# Side-chain edits in a minibinder against N-(5'-phosphoribosyl)anthranilate isomerase

The target was N-(5'-phosphoribosyl)anthranilate isomerase from Flavobacteriales.

Target sequence: MVIKVCGLNDINNINQLMNLNLDLMGLIFYNKSPRFFDLNFLPKSTKKYVGVFVNESIEVIKNKVRKYNLEYVQLHGDESKDFCEEISAFCKVIKAFRIDENFKMSETEIYSNHCKYYLFDTLTKSYGGSGEKFNWDVLLNYNHKKEFILSGGISLESTKEIVNIKKKLPKLIGIDINSKFEIIPGLKNTEKIKKFIKSIK

Starting binder sequence: DKKEELREALKEELKKLLEELEEAAEELKKLYKSGDGDDEEFDRLERKYYRLLRQFEYIFEMFKDIGGDDDEDAEEFDEYLYLI

This is the structural model for those sequences.
Amino acid sequence: MVIKVCGLNDINNINQLMNLNLDLMGLIFYNKSPRFFDLNFLPKSTKKYVGVFVNESIEVIKNKVRKYNLEYVQLHGDESKDFCEEISAFCKVIKAFRIDENFKMSETEIYSNHCKYYLFDTLTKSYGGSGEKFNWDVLLNYNHKKEFILSGGISLESTKEIVNIKKKLPKLIGIDINSKFEIIPGLKNTEKIKKFIKSIK
Amino acid sequence: DKKEELREALKEELKKLLEELEEAAEELKKLYKSGDGDDEEFDRLERKYYRLLRQFEYIFEMFKDIGGDDDEDAEEFDEYLYLI
Repeated sequence: MVIKVCGLNDINNINQLMNLNLDLMGLIFYNKSPRFFDLNFLPKSTKKYVGVFVNESIEVIKNKVRKYNLEYVQLHGDESKDFCEEISAFCKVIKAFRIDENFKMSETEIYSNHCKYYLFDTLTKSYGGSGEKFNWDVLLNYNHKKEFILSGGISLESTKEIVNIKKKLPKLIGIDINSKFEIIPGLKNTEKIKKFIKSIK
Repeated sequence: DKKEELREALKEELKKLLEELEEAAEELKKLYKSGDGDDEEFDRLERKYYRLLRQFEYIFEMFKDIGGDDDEDAEEFDEYLYLI
């Protein structure tokens, strides 16, 4: 199970997290986010960095990919399949969908050839949502081939539900955690994350 | 009309709470960066932060329930809580 920790913007915090058994470290390049990444450099890491963007220009994205040696570009806005295809020419793409109980999984089909993974953000309508978790039953309708990461309101209390739903969702390859694992926006609670990793690995 | 007056009062309370949250978060960040692990002071500030956050969340839900989600400031409140 891939573990992604998103919303990192403090060097010491990032260094602490590199010592944990996690796989992906998310950097948010959307300046309206209270978790916005604005550091001039990153520590060298054996973990893979994911740049998270919302309706950003290709030129800005390309510059961030080069500057921070991003392994993935996560597109969390309303980006088209053609935009995903353009990014995929120079970086692996994660296309995020903000979903609710009425989301039609068929909407993802046009993106399938233009990204490495989907990400399903189960928080509400705004970018990143309200932090309220809805019932994951809509995910049981997913019958496509693209592997996906589950995101949105995941907490320590979610562990049992994740283990159970993973058995029913063979394409669920990873979990993305953010706001329920922070001390304050942009500063992660490393002990809480350590407990979470231990509970699902 | 009464509904609009309540909406404005909740908005003003949300702005006040947001300022308090930002101040508490800055204090916690300074304490974290100093590396002087006074665990008791950190714990007290963290409890204060989360008490304010729960209050902010509760009032924001009330604000949205009475049509506040159409307000231009609603995006700022939502972004503090849950923007990626």

All structures and outcomes below came from computational prediction, and none was measured in a laboratory.

## 1. Y50F

The first step, Y50F in the binder's second helix, was predicted to weaken binding. Tyr50 had rested against target Ile183 and hydrogen-bonded to the backbone of target Glu182 and Ile183. With phenylalanine there, the binder could not be placed with confidence. The two side chains differ only by a hydroxyl, so its hydrogen bonds probably helped fix the helix against this target loop. The starting design remained the current lead.

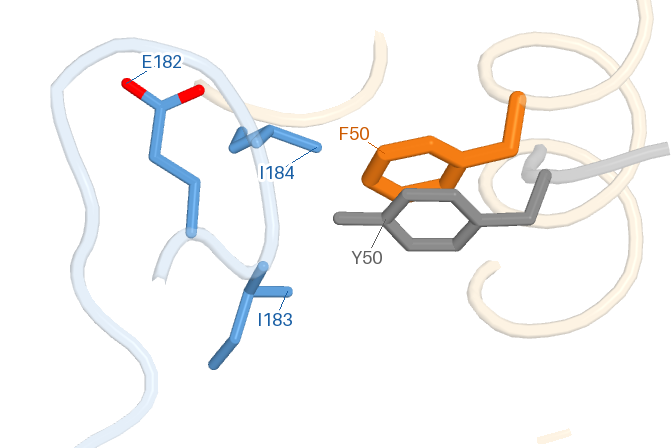
Y50F near target Glu182, Ile183 and Ile184, with the old side chain in gray, the new one in orange and target residues in blue. In every panel, a dashed line is a polar contact in that particular model; the text follows the consensus of the predictions, so the two can differ.

## 2. K29R and I84L

Together, K29R in the first helix and I84L at the C-terminus were predicted to strengthen binding. Lys29 had only grazed target Asn9 and Ile184, whereas Arg29 lay against Ile184 and hydrogen-bonded to the backbone of target Pro185. Arginine's longer reach and flat guanidinium group suit such a mixed role.

At the terminus, Leu84 kept the contacts of Ile84 with target Ile28 and His76 and added target Val52, perhaps because leucine branches farther from the backbone. Either edit could have supplied the gain, and both were carried forward.

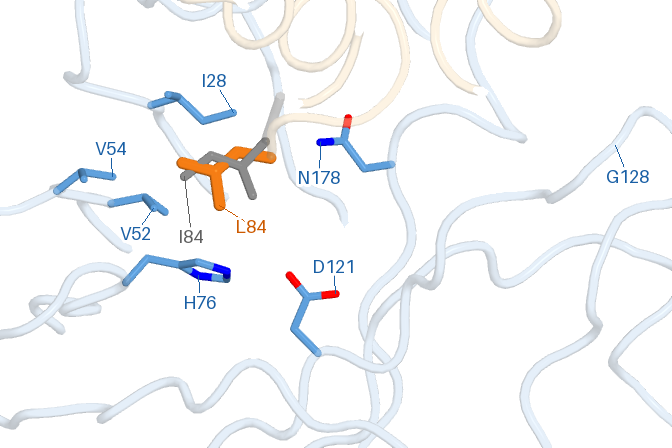
I84L among target residues including Ile28, Val52, Val54 and His76.

## 3. Y32D and E46Q

Combining Y32D in the first helix with E46Q in the second gave a much poorer predicted binder, with no reliable pose. Tyr32 had packed against target Asp10 and Leu187 and hydrogen-bonded to target Gln16, while Glu46 had only skimmed target Ile183. Aspartate would remove the ring and bring a negative charge close to Asp10. That made Y32D the likelier cause, although it was not tested alone. Neither edit was kept.

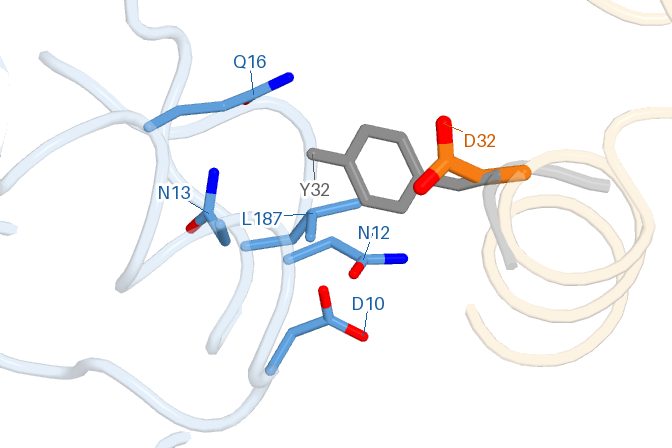
Y32D near target Asp10, Gln16 and Leu187, with the variant laid onto the earlier design's pose.

## 4. R29N and F42N

R29N and F42N, in the first and second helices, were predicted to destabilize the complex severely. Asparagine is probably too short to reproduce both Arg29's packing on target Ile184 and its hydrogen bond to the target Pro185 backbone. Phe42 had made only marginal contact with target Ile183, but replacing a large hydrophobic residue might also have disturbed the binder's own fold. No trustworthy pose emerged to separate these explanations, and the current lead stood.

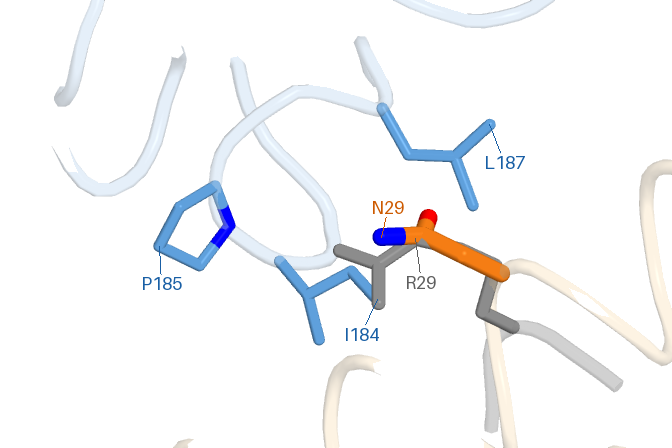
R29N beside target Ile184, Pro185 and Leu187.

## 5. Y80H and Y82L

With Y80H and Y82L in the third helix, the binder was predicted to bind far more weakly, and its position became uncertain. Tyr80 had packed against target Pro34 and Pro185, with its backbone hydrogen-bonded to target Arg35. Tyr82 had leaned on target Leu123. Aromatic rings pack well against proline, and the smaller, more polar histidine may have covered these prolines less well. The share due to Y82L was unknown, and both edits were discarded.

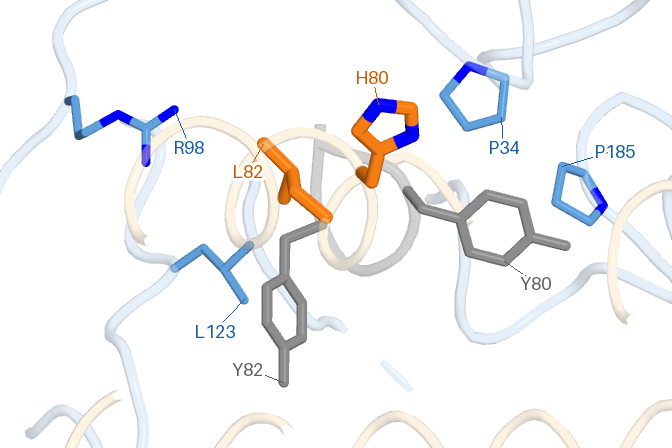
Y80H and Y82L near target Pro34, Arg98, Leu123 and Pro185, with the variant laid onto the earlier design's pose.

## 6. K33I and E79A

The pairing of K33I in the first helix and E79A in the third was predicted to be neutral. Ile33, like the lysine before it, scarcely reached target Asp10. Glu79 had only brushed target Tyr30, Lys32, Pro34 and Arg35, whereas Ala79 settled against that lysine.

The pose also moved. Binder Arg29 gained a salt bridge to target Asp10, and binder Tyr32 and Tyr49 picked up target Ile183 and Pro185, respectively. In exchange, Tyr32 lost target Asp10 and Gln16, and binder Tyr50 lost its hydrogen bond to target Glu182. Gains and losses may have cancelled, and the current lead was unchanged.

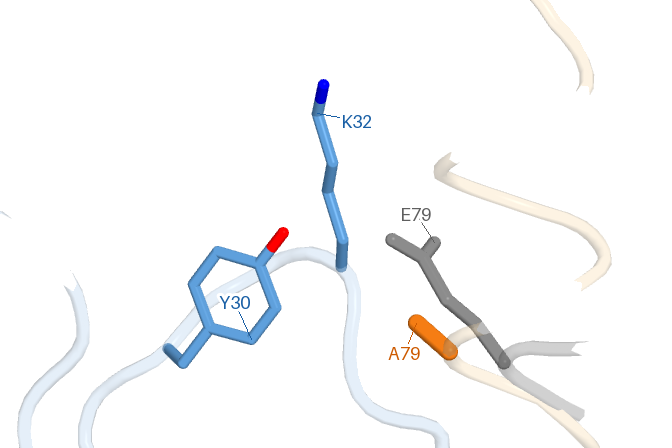
E79A beside target Tyr30 and Lys32.

## 7. Y49W and Y82L

Y49W in the second helix, made together with Y82L in the third, was predicted to be strongly deleterious. Tyr49 had packed on target Ile184 and Tyr82 on target Leu123, but the variant had no dependable pose. Tryptophan may have been too bulky beside Ile184, which the binder's first helix also touched. However, Y82L was shared with step 5 and could have contributed to both results. Neither edit was retained.

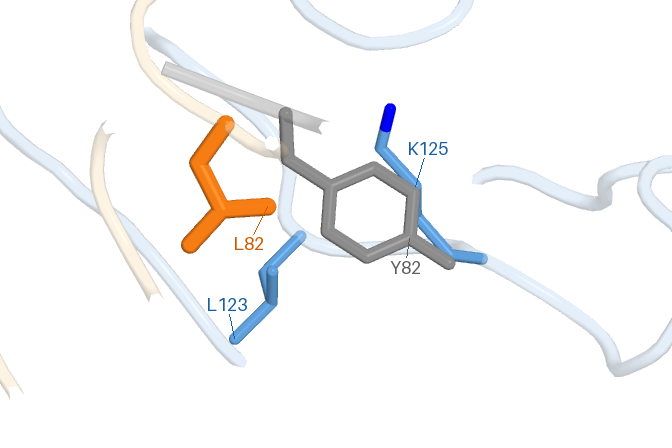
Y82L near target Leu123 and Lys125.

## 8. E79L

On its own, E79L in the third helix was predicted to strengthen binding greatly. Where glutamate had made only glancing contacts, Leu79 packed against target Tyr30 and Lys32, and its backbone hydrogen-bonded to target Arg35. A tyrosine ring and the hydrocarbon stem of a lysine offer a nonpolar surface, which probably suited leucine better than a carboxylate. Alanine in step 6 had reached only the lysine.

The gain came even though binder Tyr82 left target Leu123 and binder Leu83 left target Tyr30, suggesting that those contacts were dispensable here. This variant became the current lead.

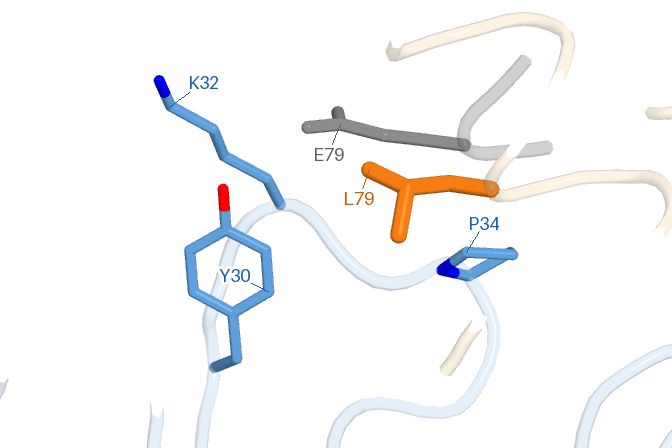
E79L with target Tyr30, Lys32 and Pro34.

## 9. Y80D

The single edit Y80D, also in the third helix, was predicted to destabilize the complex sharply. Asp80 lay against target Leu123, giving up the tyrosine's packing on target Pro34 and Pro185 and its backbone hydrogen bond to target Arg35.

The binder shifted, so that its Ala25 lost target Ile184 and its Tyr32 lost target Asp10 and Gln16. New contacts, including a salt bridge from binder Asp78 to target Arg98, did not compensate. Tyr80 thus appeared to help hold the whole pose by bridging two target loops, and it was left in place.

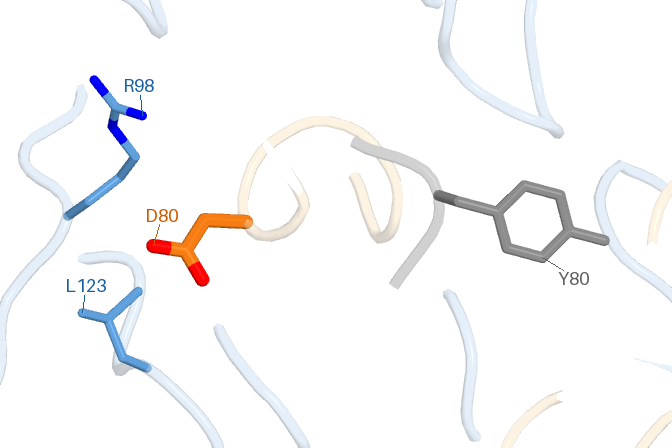
Y80D near target Arg98 and Leu123, with the old binder laid onto the new pose.

## 10. D78F

D78F in the third helix produced a poorer predicted binder. Asp78 had no consistent partner on the target, while Phe78 packed against target Leu123 and Thr124, and binder Tyr82 regained Leu123. These added contacts did not explain the decline, but they showed that more packing need not mean a better prediction. The edit was dropped.

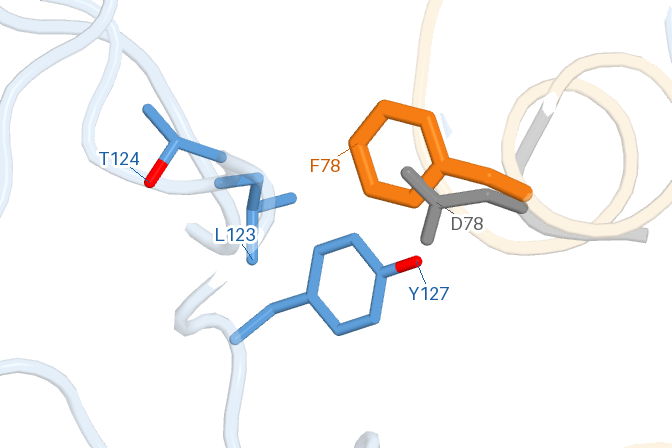
D78F beside target Leu123, Thr124 and Tyr127.

## 11. A25G and E57D

The variant carrying A25G in the first helix and E57D in the second was predicted to bind much more weakly. Ala25 had packed on target Ile184, which Gly25 hardly reached. The shorter Asp57 lost the faint contact of Glu57 with target Lys180. The pose moved as well, taking binder Tyr32 off target Asp10.

Glycine removes a packing methyl group, and both substitutions lower helix propensity, so either could have contributed. The current lead was retained.

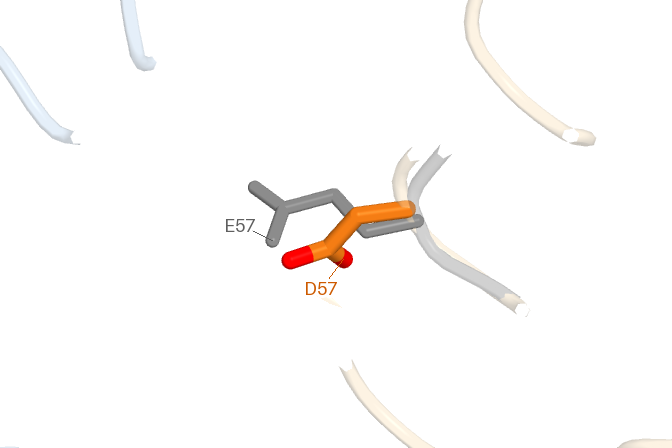
E57D, with the old binder laid onto the new pose and no target residue close enough to be drawn.

## 12. K33Y

K33Y in the first helix was predicted to weaken binding. In the current lead, Lys33 formed a salt bridge with target Asp10. Tyr33 hydrogen-bonded to Asp10 instead and packed against it and target Asn12 and Leu187. The pose shifted: binder Tyr32 traded Asp10 for target Ile183, and binder Phe42 lost Ile183.

The lost charge pair may have mattered, as may crowding by the new ring. The neutral result with Ile33 in step 6 was a weak guide, since it involved a second edit and predated the salt bridge. Lys33 stayed.

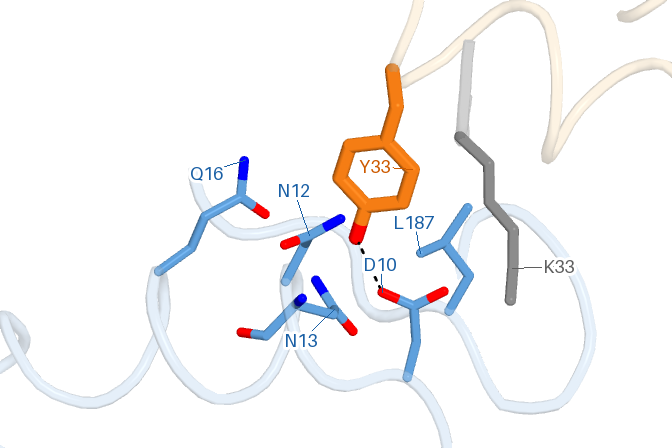
K33Y near target Asp10, Asn12, Asn13, Gln16 and Leu187.

## 13. E75L and L83G

E75L in the third helix and L83G in the C-terminal loop were jointly predicted to stabilize the complex. Glu75 had hydrogen-bonded to target Tyr30, which Leu75 only grazed. Gly83 preserved the backbone hydrogen bond to target Arg35, and Leu83 had already lost its packing on Tyr30 in step 8.

The contacts offered no clear reason for the gain. One possibility was that glycine's flexibility let the tail settle with less strain. Both edits entered the current lead.

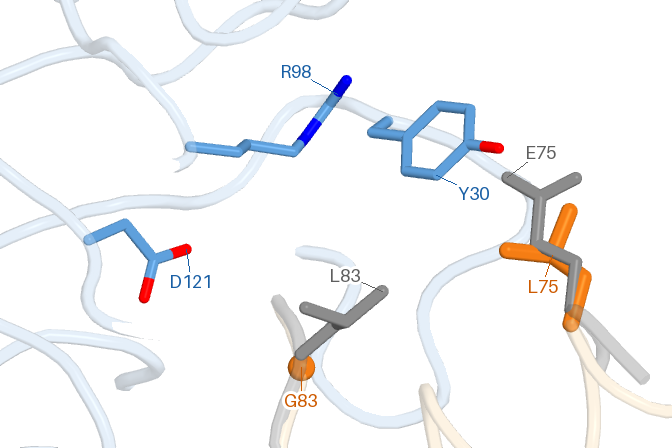
L83G and E75L near target Tyr30, Arg98 and Asp121.

## 14. L28M and L79F

Making L28M in the first helix and L79F in the third was predicted to be deleterious. Met28 packed on target Ile184 just as leucine had. Phe79 kept target Tyr30 and the backbone hydrogen bond to target Arg35 but lost target Lys32. The rigid ring may have fitted this surface less well than leucine, although a cost from the more flexible methionine could not be excluded. Both leucines were kept.

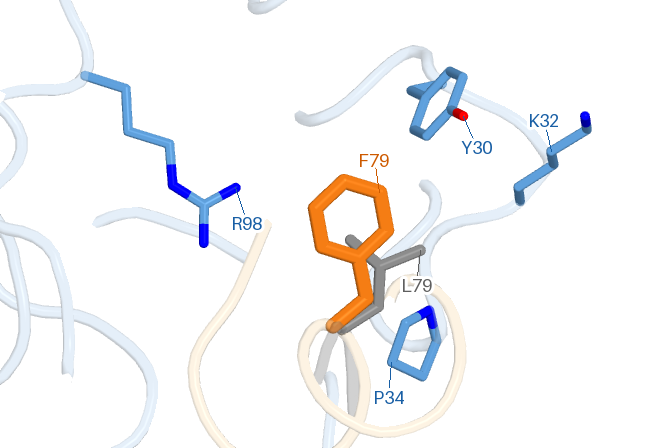
L79F with target Tyr30, Lys32, Pro34 and Arg98.

## 15. L75E

L75E, which restored the original third-helix residue, was predicted to leave binding essentially unchanged. Both side chains made only slight contact with target Tyr30. Because this variant kept Gly83 while undoing its companion edit, it pointed to L83G as the main source of the gain in step 13. The current lead kept Leu75.

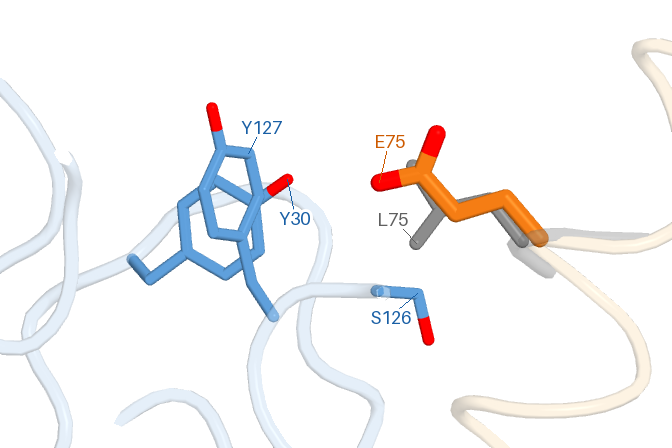
L75E near target Tyr30, Ser126 and Tyr127.

## The resulting design and what the target favors

The best design came from step 13 and carried K29R, E75L, E79L, L83G and I84L. It had a confidently modelled interface and was a far better predicted binder than the starting design.

Final binder sequence: DKKEELREALKEELKKLLEELEEAAEELRKLYKSGDGDDEEFDRLERKYYRLLRQFEYIFEMFKDIGGDDDEDALEFDLYLYGL

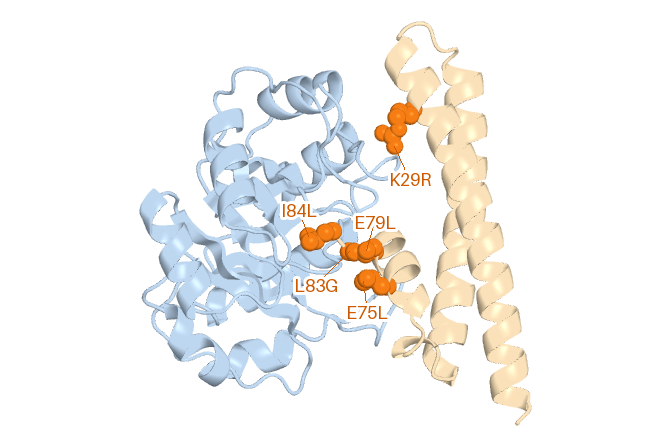
The whole final complex, with the target in pale blue, the binder in pale orange and side chains that differ from the start as orange spheres.

The predictions favored a binder that surrounded the target loop from Glu182 to Leu187. Binder Ala25, Leu28, Arg29 and Tyr49 covered target Ile184, with the long arginine also reaching the target Pro185 backbone. Binder Phe42 and Tyr50 covered target Ile183, and position 50 needed its hydroxyl, apparently to bond to the loop's backbone. Nearby, binder Tyr32 combined ring packing on target Asp10 and Leu187 with hydrogen bonds to target Asn13 and Gln16. Several of these residues were changed only in pairs, so their individual importance remained uncertain.

At the binder's other end, the predictions favored a medium-sized aliphatic residue at position 79 against target Tyr30 and Lys32, and tyrosine at 80 against target Pro34 and Pro185. Glycine was preferred at 83, and leucine at 84 suited target Ile28, Val52 and His76. The binder's backbone in this stretch hydrogen-bonded to target Ser33, Arg35 and Ser179, while position 75 accepted leucine or glutamate.

The predictions argued against acidic residues at binder positions 79 and 80, and probably at 32. They also disfavored phenylalanine at 78 and tyrosine in place of lysine at 33, even though both rings added contacts.